The starting design was a nanobody, a single antibody domain of 120 residues, aimed at a Staygreen protein domain-containing protein from Staphylococcaceae. Its three variable loops, CDR1 to CDR3, made most of the modelled interface. Structures and effects alike are computed: each reported effect rests on how a structure prediction model scored the interface, and nothing was measured. Both chains are numbered sequentially.

Target sequence: MGLDMYIYLEDKETKEVIEYSYYRKFNALQGYFVKQYELENCGKVQLTYEMINDIYLMLNEIRHNPEKAHLLMPTFPGPFFGSYKYDQIYHAYVHQAAGDFYHAKFLDYEKYNLYFSSDW

Starting nanobody sequence: QVQLQESGGGLVQPGGSLRLSCTASESTLGLPMMGWYRQISGKERELVARINRGGTDTDYSDSVKGRFTITRDNTKNTVYLQMNSLKRGDTAVYYCNALRLTSEGLARIWGQGTQVTVSS

Backbone model:
């Protein structure tokens, strides 16, 4: 029960799909996609390089200035979405996502589409 | 397209054990989440257990925690549910479920179900 989030690649030629990242109950990231891109349950948001870079910079700012978490990427309530505290678990997700979004900047966007989807 | 085939259901006495199996018609490396749901007669279908692609993240409903174990073998394209210390309240149809990542978002795939009956 609860929130699962996926970042995945689609090869533009073959249509093969590959999981890139997975997050469970990182509700702050979910809230960002719902508010900024109107993500629907089991729907998708296609990720551009610019979106990836913007999200990376925001996550990296939180890594270096944790007191800004509630301003930059506030927690987001929902059914079984986990903790809404800016605690050790929240910052562990920020560290994971910052790495994932950093590496995603260097993916071959000529070859791949990149998507964010979630299930709640 | 992807089909899920359950097996291992049946009649068992209280305190007994059963092992359910669910085999996918395609590689389960492309199924980031698999799990088991159940429908107790007269109730809505409910999550029992779920497991991510790598087997590193599992979740159980409170009613089965400590008694049931979900495992996954991607080399056999199969997910298992080991059910121990069965109770009469575990009587239900058990459904295998998988999540598929697609270019249009997330798609859920269901098996046909297998009956588990706990009775003396």
């Amino acid at each position: 029960m609860g929130l699962d989030m996926y970042i995945y690649l689609e090869d533009k030629e073959t249509k093969e799909v590959i999981e890139y990242s997975y997050y469970r109950k990182f509700n702050a990231l979910q809230g960002y996609f719902v508010k900024q891109y109107e993500l629907e349950n089991c729907g998708k948001v296609q990720l551009t390089y610019e979106m990836i870079n913007d999200i990376y910079l925001m996550l990296n700012e939180i890594r270096h200035n944790p007191e800004k978490a509630h301003l930059l990427m506030p927690t987001f309530p929902g059914p079984f979405f986990g903790s809404y505290k800016y605690d050790q678990i929240y910052h562990a997700y920020v560290h994971q996502a910052a790495g994932d979004f950093y590496h995603a900047k260097f993916l071959d966007y000529e070859k791949y589409n990149l998507y964010f989807s979630s299930d709640w | 397209q992807v089909q899920l085939q359950e097996s291992g259901g049946g009649l068992v006495q209280p305190g007994g054990s059963l092992r359910l199996s669910c085999t996918a018609s395609e590689s389960t490396l492309g199924l980031p989440m698999m799990g088991w749901y159940r429908q107790i007669s007269g109730k809505e279908r409910e999550l029992v257990a779920r497991i991510n692609r790598g087997g590193t993240d599992t979740d159980y409903s409170d009613s089965v925690k400590g008694r049931f174990t979900i495992t996954r073998d991607n080399t056999k394209n199969t997910v298992y549910l080991q059910m121990n210390s069965l109770k009469r309240g575990d009587t239900a149809v058990y459904y295998c479920n998988a999540l598929r990542l697609t270019s249009e978002g997330l798609a859920r795939i269901w098996g046909q179900g297998t009956q588990v009956t706990v009775s003396s």

The nanobody lay across target strands bearing Y6, Y8, V17, E19, Y22 and R24, and reached a nearby loop at C42 and K44. CDR3 did much of the work. Its L101 sat against Y6, Y8, V17 and E19, while L106 nestled among Y6, C42, S117, S118 and D119. The backbones of T102, S103 and L106 hydrogen-bonded to Y8, K44 and C42. Charged pairs surrounded this core: binder R50 with target D4, R53 with E19, D59 with R24, and R108 with D119. In CDR1, P32 met Y6 and M33 met Y22.

Each variant below is compared with the reference, meaning the best-ranked design so far. At first, that is the starting design.

## Variant 1: L101Y

This substitution fell in the middle of CDR3, where the binder's L101 rested on target residues Y6, Y8, V17 and E19.

The variant ranked far better and became the reference. Y101 kept all four contacts and added a hydrogen bond to E19. Tyrosine probably suited the site because it pairs a broad aromatic ring with a polar hydroxyl, which leucine lacks.

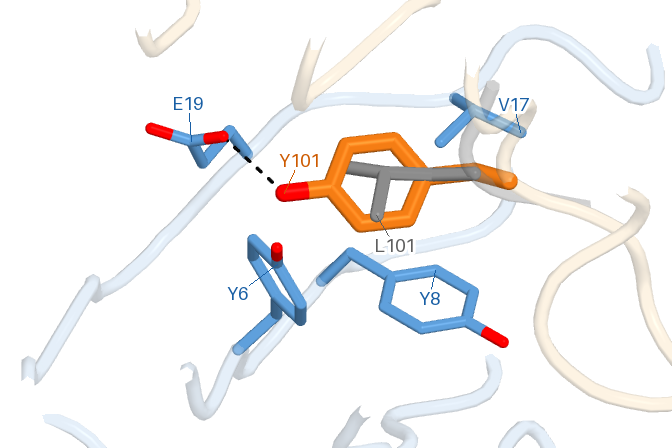
L101Y, with the old side chain in gray, the new one in orange and target residues Y6, Y8, V17 and E19 in blue. Each close-up shows one of several predicted models, with close polar atoms joined by dashes; some don't hold up in repeat predictions, and the text doesn't count them.

## Variant 2: Y101W/R108K

Two CDR3 substitutions came together. Y101 held the contacts just described, and R108 formed a salt bridge with target D119.

Predicted affinity decreased greatly, so the reference stayed as it was. W101 still met Y8 and V17 and now reached S117, but lost Y6 and E19. K108 only grazed C42, and the backbone hydrogen bonds from T102 and G105 to Y8 disappeared. Tryptophan's larger ring, without a hydroxyl, may have fitted less well, though the lysine change clouds that reading.

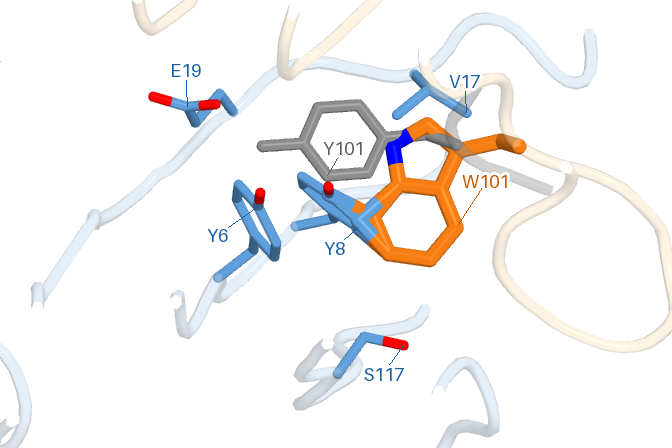
Y101W beside target residues Y6, Y8, V17, E19 and S117.

## Variant 3: T28S/D57V

T28, in CDR1, had no steady contact with the target. D57, in CDR2, lay against Y22 and formed a salt bridge with R24.

The variant came out ahead in the prediction, and both substitutions were carried forward. S28 still made no steady contact, while V57 rested on Y22 and R24. An uncharged side chain that can lie against these two residues may serve well enough here without the salt bridge, but the pair was not tested separately.

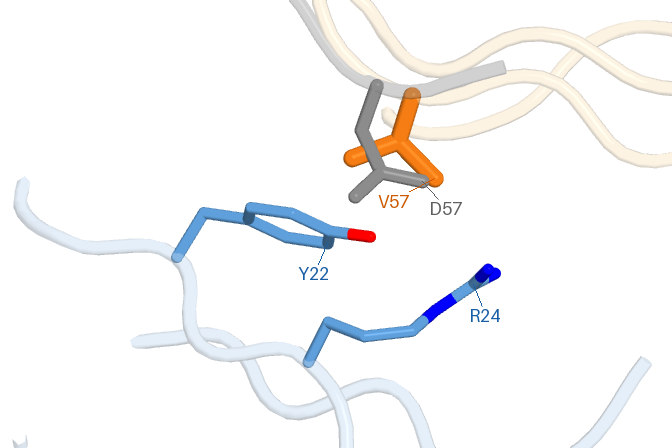
D57V beside target residues Y22 and R24.

## Variant 4: L106D

L106, late in CDR3, touched target residues Y6, C42, S117 and S118, and its backbone hydrogen-bonded to that of C42.

By the score, this variant was far inferior, and the reference did not change. The model placed D106 too uncertainly for its contacts to be read. The likely problem is polarity: aspartate puts a charge where a greasy side chain had been.

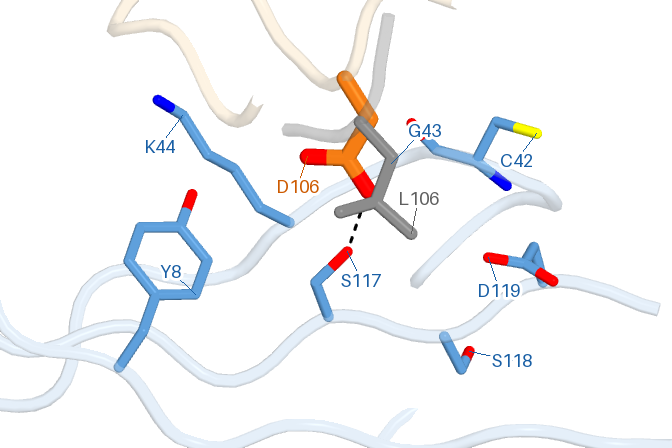
L106D beside target residues Y8, C42, G43, K44, S117, S118 and D119.

## Variant 5: R50F/Y101T/L106W

This variant combined three substitutions. R50 in CDR2 paired with target D4 and D119 but sat near the like charge of R24. Y101 and L106 held their CDR3 contacts with the strands and the C42 loop.

The predicted effect was strongly negative, leaving the reference in place. No reliable placement emerged for any of the three new residues, so the loss cannot be assigned to one of them. Threonine's small, non-aromatic side chain may have been part of it, since it cannot replace tyrosine's ring.

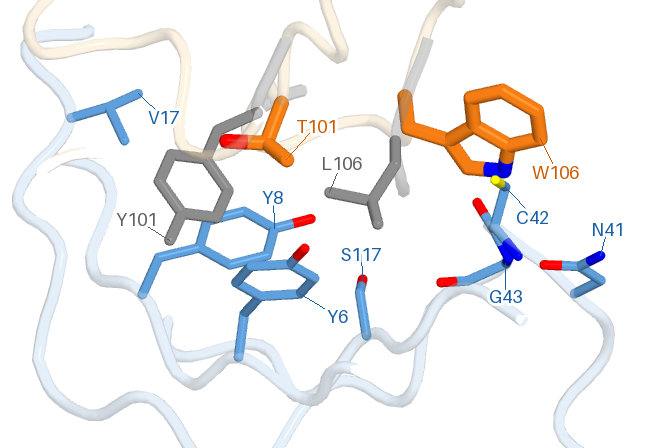
L106W and Y101T laid onto the reference pose, beside target residues Y6, Y8, V17, N41, C42, G43 and S117.

## Variant 6: R53H/S103M/G105E

R53 in CDR2 lay along target E19 and formed a salt bridge with it. In CDR3, the backbones of S103 and G105 hydrogen-bonded to K44 and Y8.

This combination ranked far worse than the reference, which was kept. The new residues had no dependable modelled positions, so their contacts are unknown and their effects inseparable. One possible contributor is histidine, which is often uncharged and so a less dependable partner for E19 than arginine.

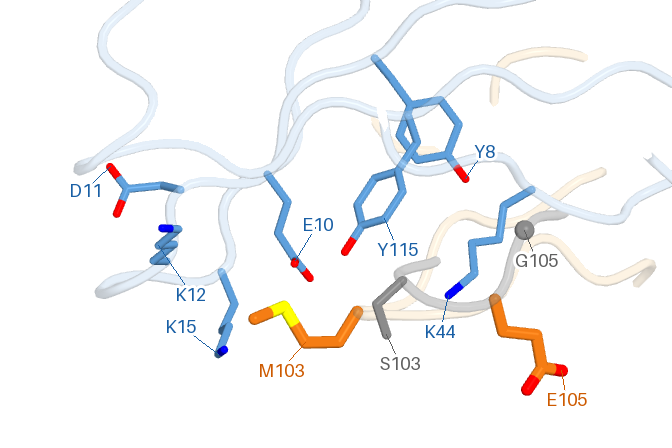
G105E and S103M laid onto the reference pose, beside target residues Y8, E10, D11, K12, K15, K44 and Y115.

## Variant 7: N52W

N52, in CDR2, made a modest contact with target Y22.

The variant fell behind in the prediction, and the reference stood. Yet W52 gained contacts, touching D4, Y22 and R24 and hydrogen-bonding to Y6, while R108 regained its salt bridge with D119. Elsewhere, L47 lost M1 and R50 lost its pairings with D4 and D119. Tryptophan's bulk probably disturbed its neighbors, so local gains did not improve the whole.

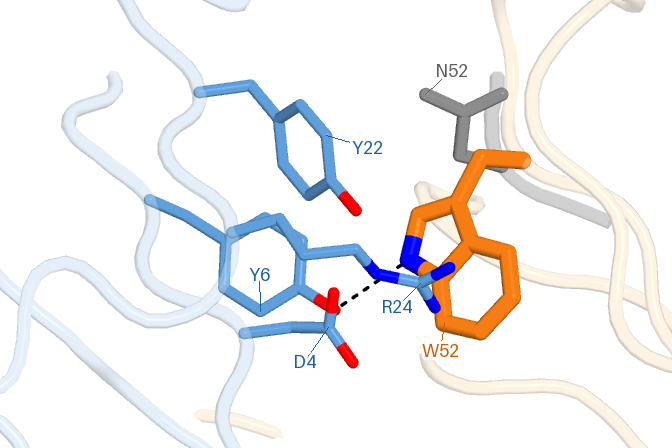
N52W beside target residues D4, Y6, Y22 and R24.

## Variant 8: L99I/Y101R/E104R

All three substitutions were in CDR3. L99 touched target D119, Y101 held its strand contacts, and E104 formed a salt bridge with K44.

Predicted affinity dropped sharply, and the reference was retained. None of the new side chains was placed with confidence, and no single substitution can be blamed. E104R could have contributed by setting a positive charge near positively charged K44.

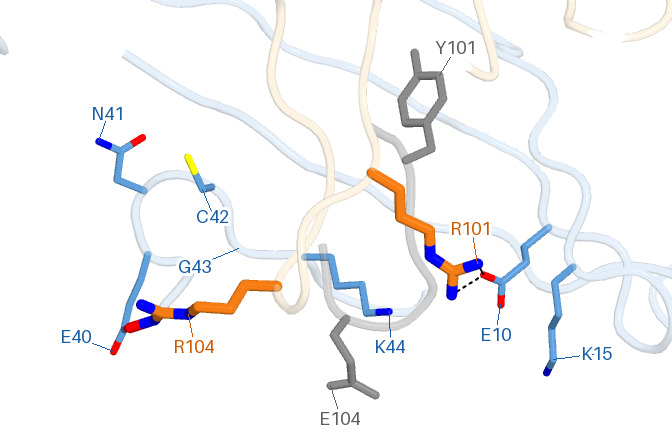
Y101R and E104R beside target residues E10, K15, E40, N41, C42, G43 and K44.

## Variant 9: M33K/R50A/G54S

M33 in CDR1 touched target D4. R50 in CDR2 paired with D4 and D119 while lying near R24, and G54, also in CDR2, had no steady contact.

This variant was superior by the score and became the new reference, with all three substitutions carried forward. K33 stayed against D4 and formed salt bridges with both D4 and D119. A50 and S54 made no steady contact, and D59 now also touched M1. Lysine seems to have taken over the pairing with the two acids, while alanine removed a positive charge from near R24. The separate contributions remain unknown.

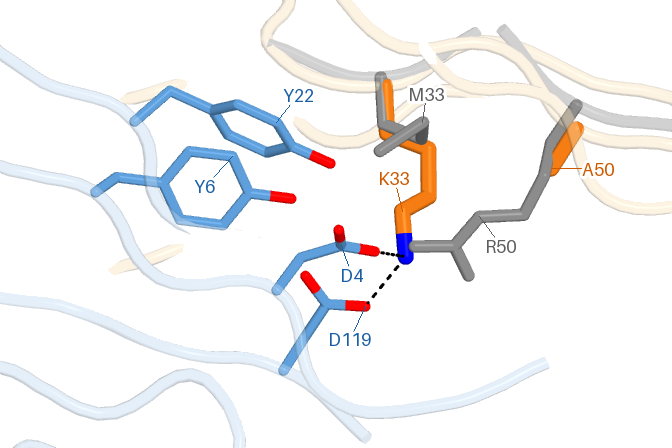
M33K and R50A beside target residues D4, Y6, Y22 and D119.

## Variant 10: L99I/S103T

L99 touched target D119, and the backbone of S103 hydrogen-bonded to K44. Both belong to CDR3.

The predicted effect was negative, so neither substitution was kept. I99 still met D119. T103 kept the backbone bond and added contact with E10, and R108 gained C42 and a salt bridge with D119. D59 lost its contact with M1 but also moved away from the like charge of D4. These mixed changes do not clearly explain the ranking.

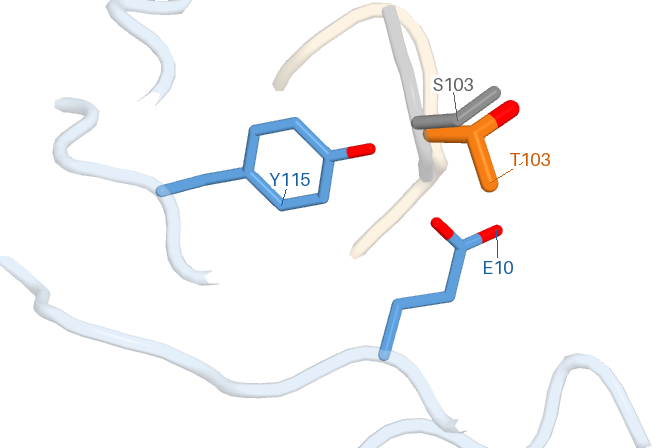
S103T beside target residues E10 and Y115.

## Variant 11: D59M

D59, in CDR2, formed a salt bridge with target R24. Its side chain also hydrogen-bonded to the backbone of M1 and touched that residue, despite the nearby like charge of D4.

The variant ranked far worse, and D59 remained in the reference. M59 touched only R24. V57 lost R24, and Y101 lost its contacts with Y6 and E19, although R108 gained a salt bridge with D119. The simplest explanation is that methionine has no charge to pair with R24.

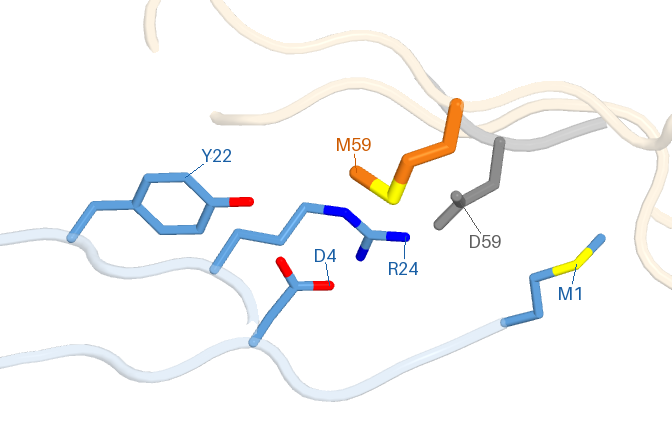
D59M beside target residues M1, D4, Y22 and R24.

## Variant 12: T102A

T102, in CDR3, hydrogen-bonded to target Y8 through its backbone.

By the score this variant was inferior, and the reference held. A102 came only slightly near K44, and the bond to Y8 was gone, as was the one from G105. Y101 lost contact with E19, and E104 lost its salt bridge with K44. Alanine has a backbone too, so the smaller side chain may have acted indirectly, by altering how the loop settled.

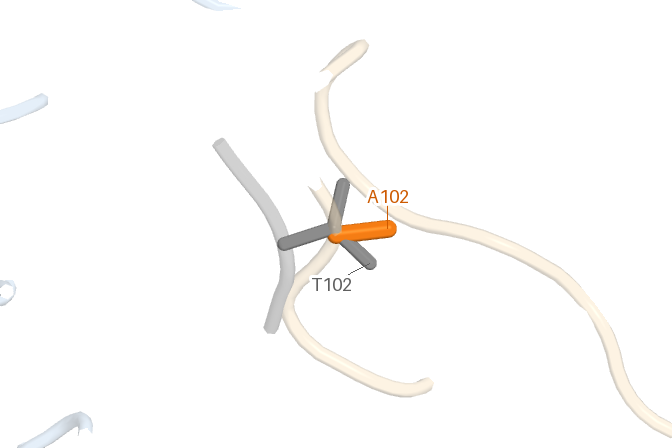
T102A, with no target residue close enough to be drawn.

## Variant 13: S103L

The backbone of S103 hydrogen-bonded to target K44, with CDR3 passing near E10 and Y115.

Predicted affinity decreased, and serine stayed in the reference. L103 kept the backbone bond and added contacts with E10 and Y115, but G105 lost its backbone bond to Y8. A greasy side chain beside charged E10 is probably a poor match, even with more surface touching.

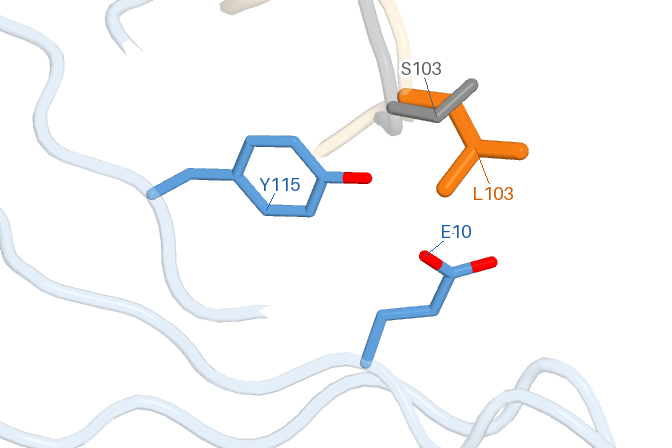
S103L beside target residues E10 and Y115.

## Variant 14: K33S/D59S/G105R

K33 paired with target D4 and D119, and D59 paired with R24 and bonded to the M1 backbone. The backbone of G105 hydrogen-bonded to Y8.

The variant came out far behind in the prediction and was not adopted. No trustworthy position was modelled for the three new residues, and their effects cannot be separated. Serine is uncharged, so losing the salt bridges at 33 and 59 offers a plausible partial reason.

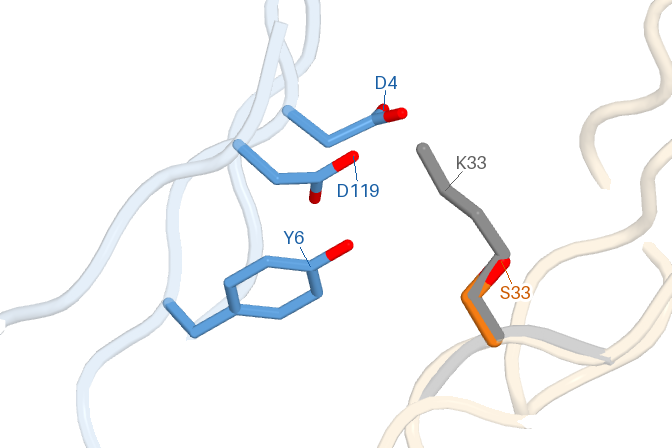
K33S laid onto the reference pose, beside target residues D4, Y6 and D119.

## Variant 15: V57Q

V57, in CDR2, rested on target Y22 and R24.

The variant ranked about level with the reference, which was left unchanged. Q57 touched the same two residues. Glutamine is polar but uncharged and long enough to lie against both, so a greasy side chain does not appear essential here.

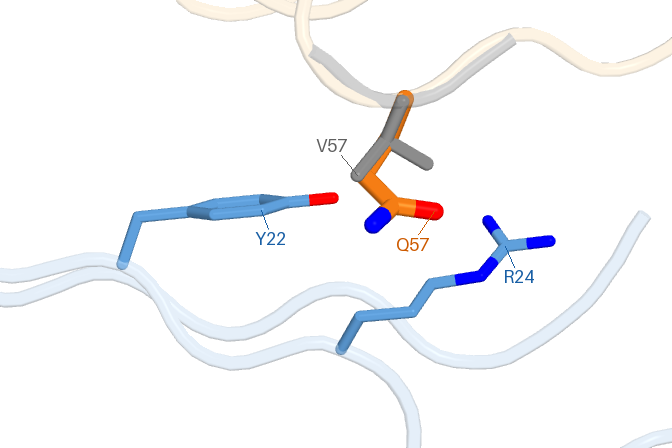
V57Q beside target residues Y22 and R24.

## Variant 16: D59F

D59 still held its salt bridge with target R24 and its hydrogen bond to the M1 backbone, along with contact with M1 itself.

The predicted effect was heavily negative, and D59 was kept. F59 touched M1 but not R24. V57 also lost R24, T102 lost its backbone bond to Y8, and E104 lost its salt bridge with K44. As with methionine, the likely cost was the missing negative charge, which contact with M1 did not offset.

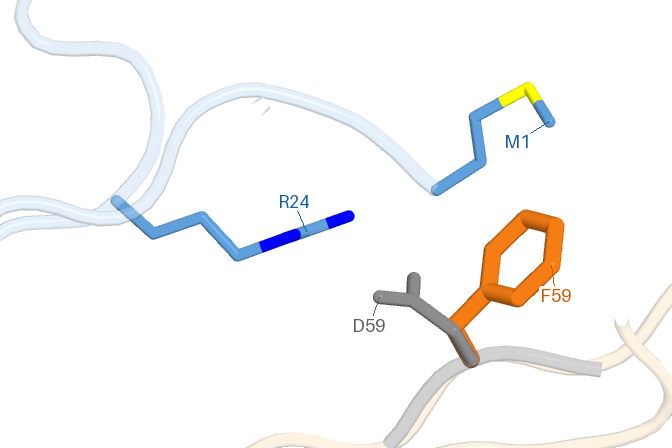
D59F beside target residues M1 and R24.

## Variant 17: S103G/G105F

The backbones of these two CDR3 residues hydrogen-bonded to the target, S103 to K44 and G105 to Y8.

The variant ranked far worse, and the reference was kept. Neither new residue settled into a clear modelled position, so the two effects cannot be divided. Phenylalanine's bulk may have been hard to accommodate where glycine has no side chain.

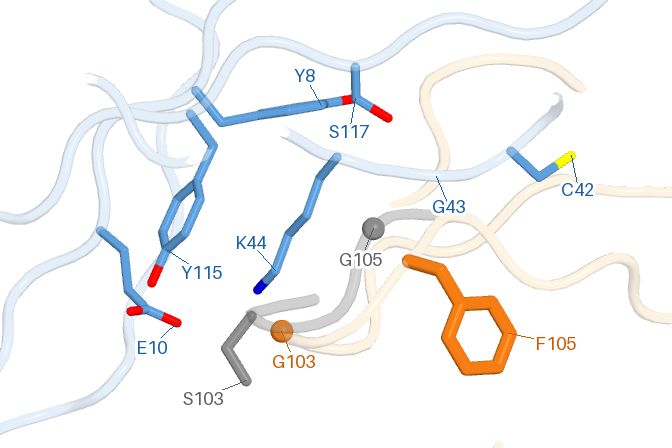
G105F and S103G beside target residues Y8, E10, C42, G43, K44, Y115 and S117.

## The final design

The best-ranked design was the reference set by variant 9. It carried L101Y, T28S, D57V, M33K, R50A and G54S, and it ranked far better than the starting design.

Final nanobody sequence: QVQLQESGGGLVQPGGSLRLSCTASESSLGLPKMGWYRQISGKERELVAAINRSGTVTDYSDSVKGRFTITRDNTKNTVYLQMNSLKRGDTAVYYCNALRYTSEGLARIWGQGTQVTVSS

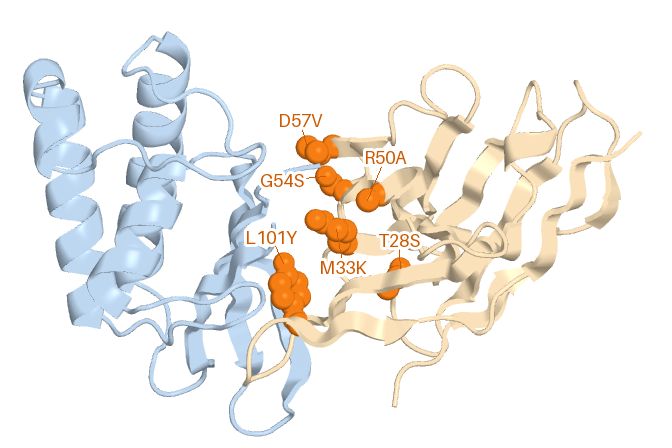
The whole final complex, with the target in pale blue, the binder in pale orange and the side chains that differ from the start as orange spheres.

## What this target wants from a binder

The predictions favor an aromatic side chain with a polar tip at binder position 101, set against target Y6, Y8, V17 and E19. Tyrosine was the clearest single gain; tryptophan, threonine and arginine appeared only in combinations that ranked far worse.

Charge should match its surroundings. Position 59 favors aspartate, which pairs with R24 and bonds to the M1 backbone: methionine and phenylalanine each ranked far worse alone. Lysine at 33 suits the acids D4 and D119, although its gain came alongside R50A and G54S. R53 opposite E19 and E104 opposite K44 look worth keeping, but both were changed only in combinations.

Position 106 favors leucine near Y6 and C42. Aspartate there ranked far worse alone, while tryptophan was never isolated. Position 57 is more tolerant, with valine and glutamine nearly equal.

Around positions 102 to 105, the loop's backbone bonds to Y8 and K44 favor restraint. T102A and S103L each ranked worse alone, and every combination that replaced G105 ranked far worse. Avoid bulk at 52 as well: N52W gained contacts and still lost ground. More contact is not, by itself, a better predicted interface.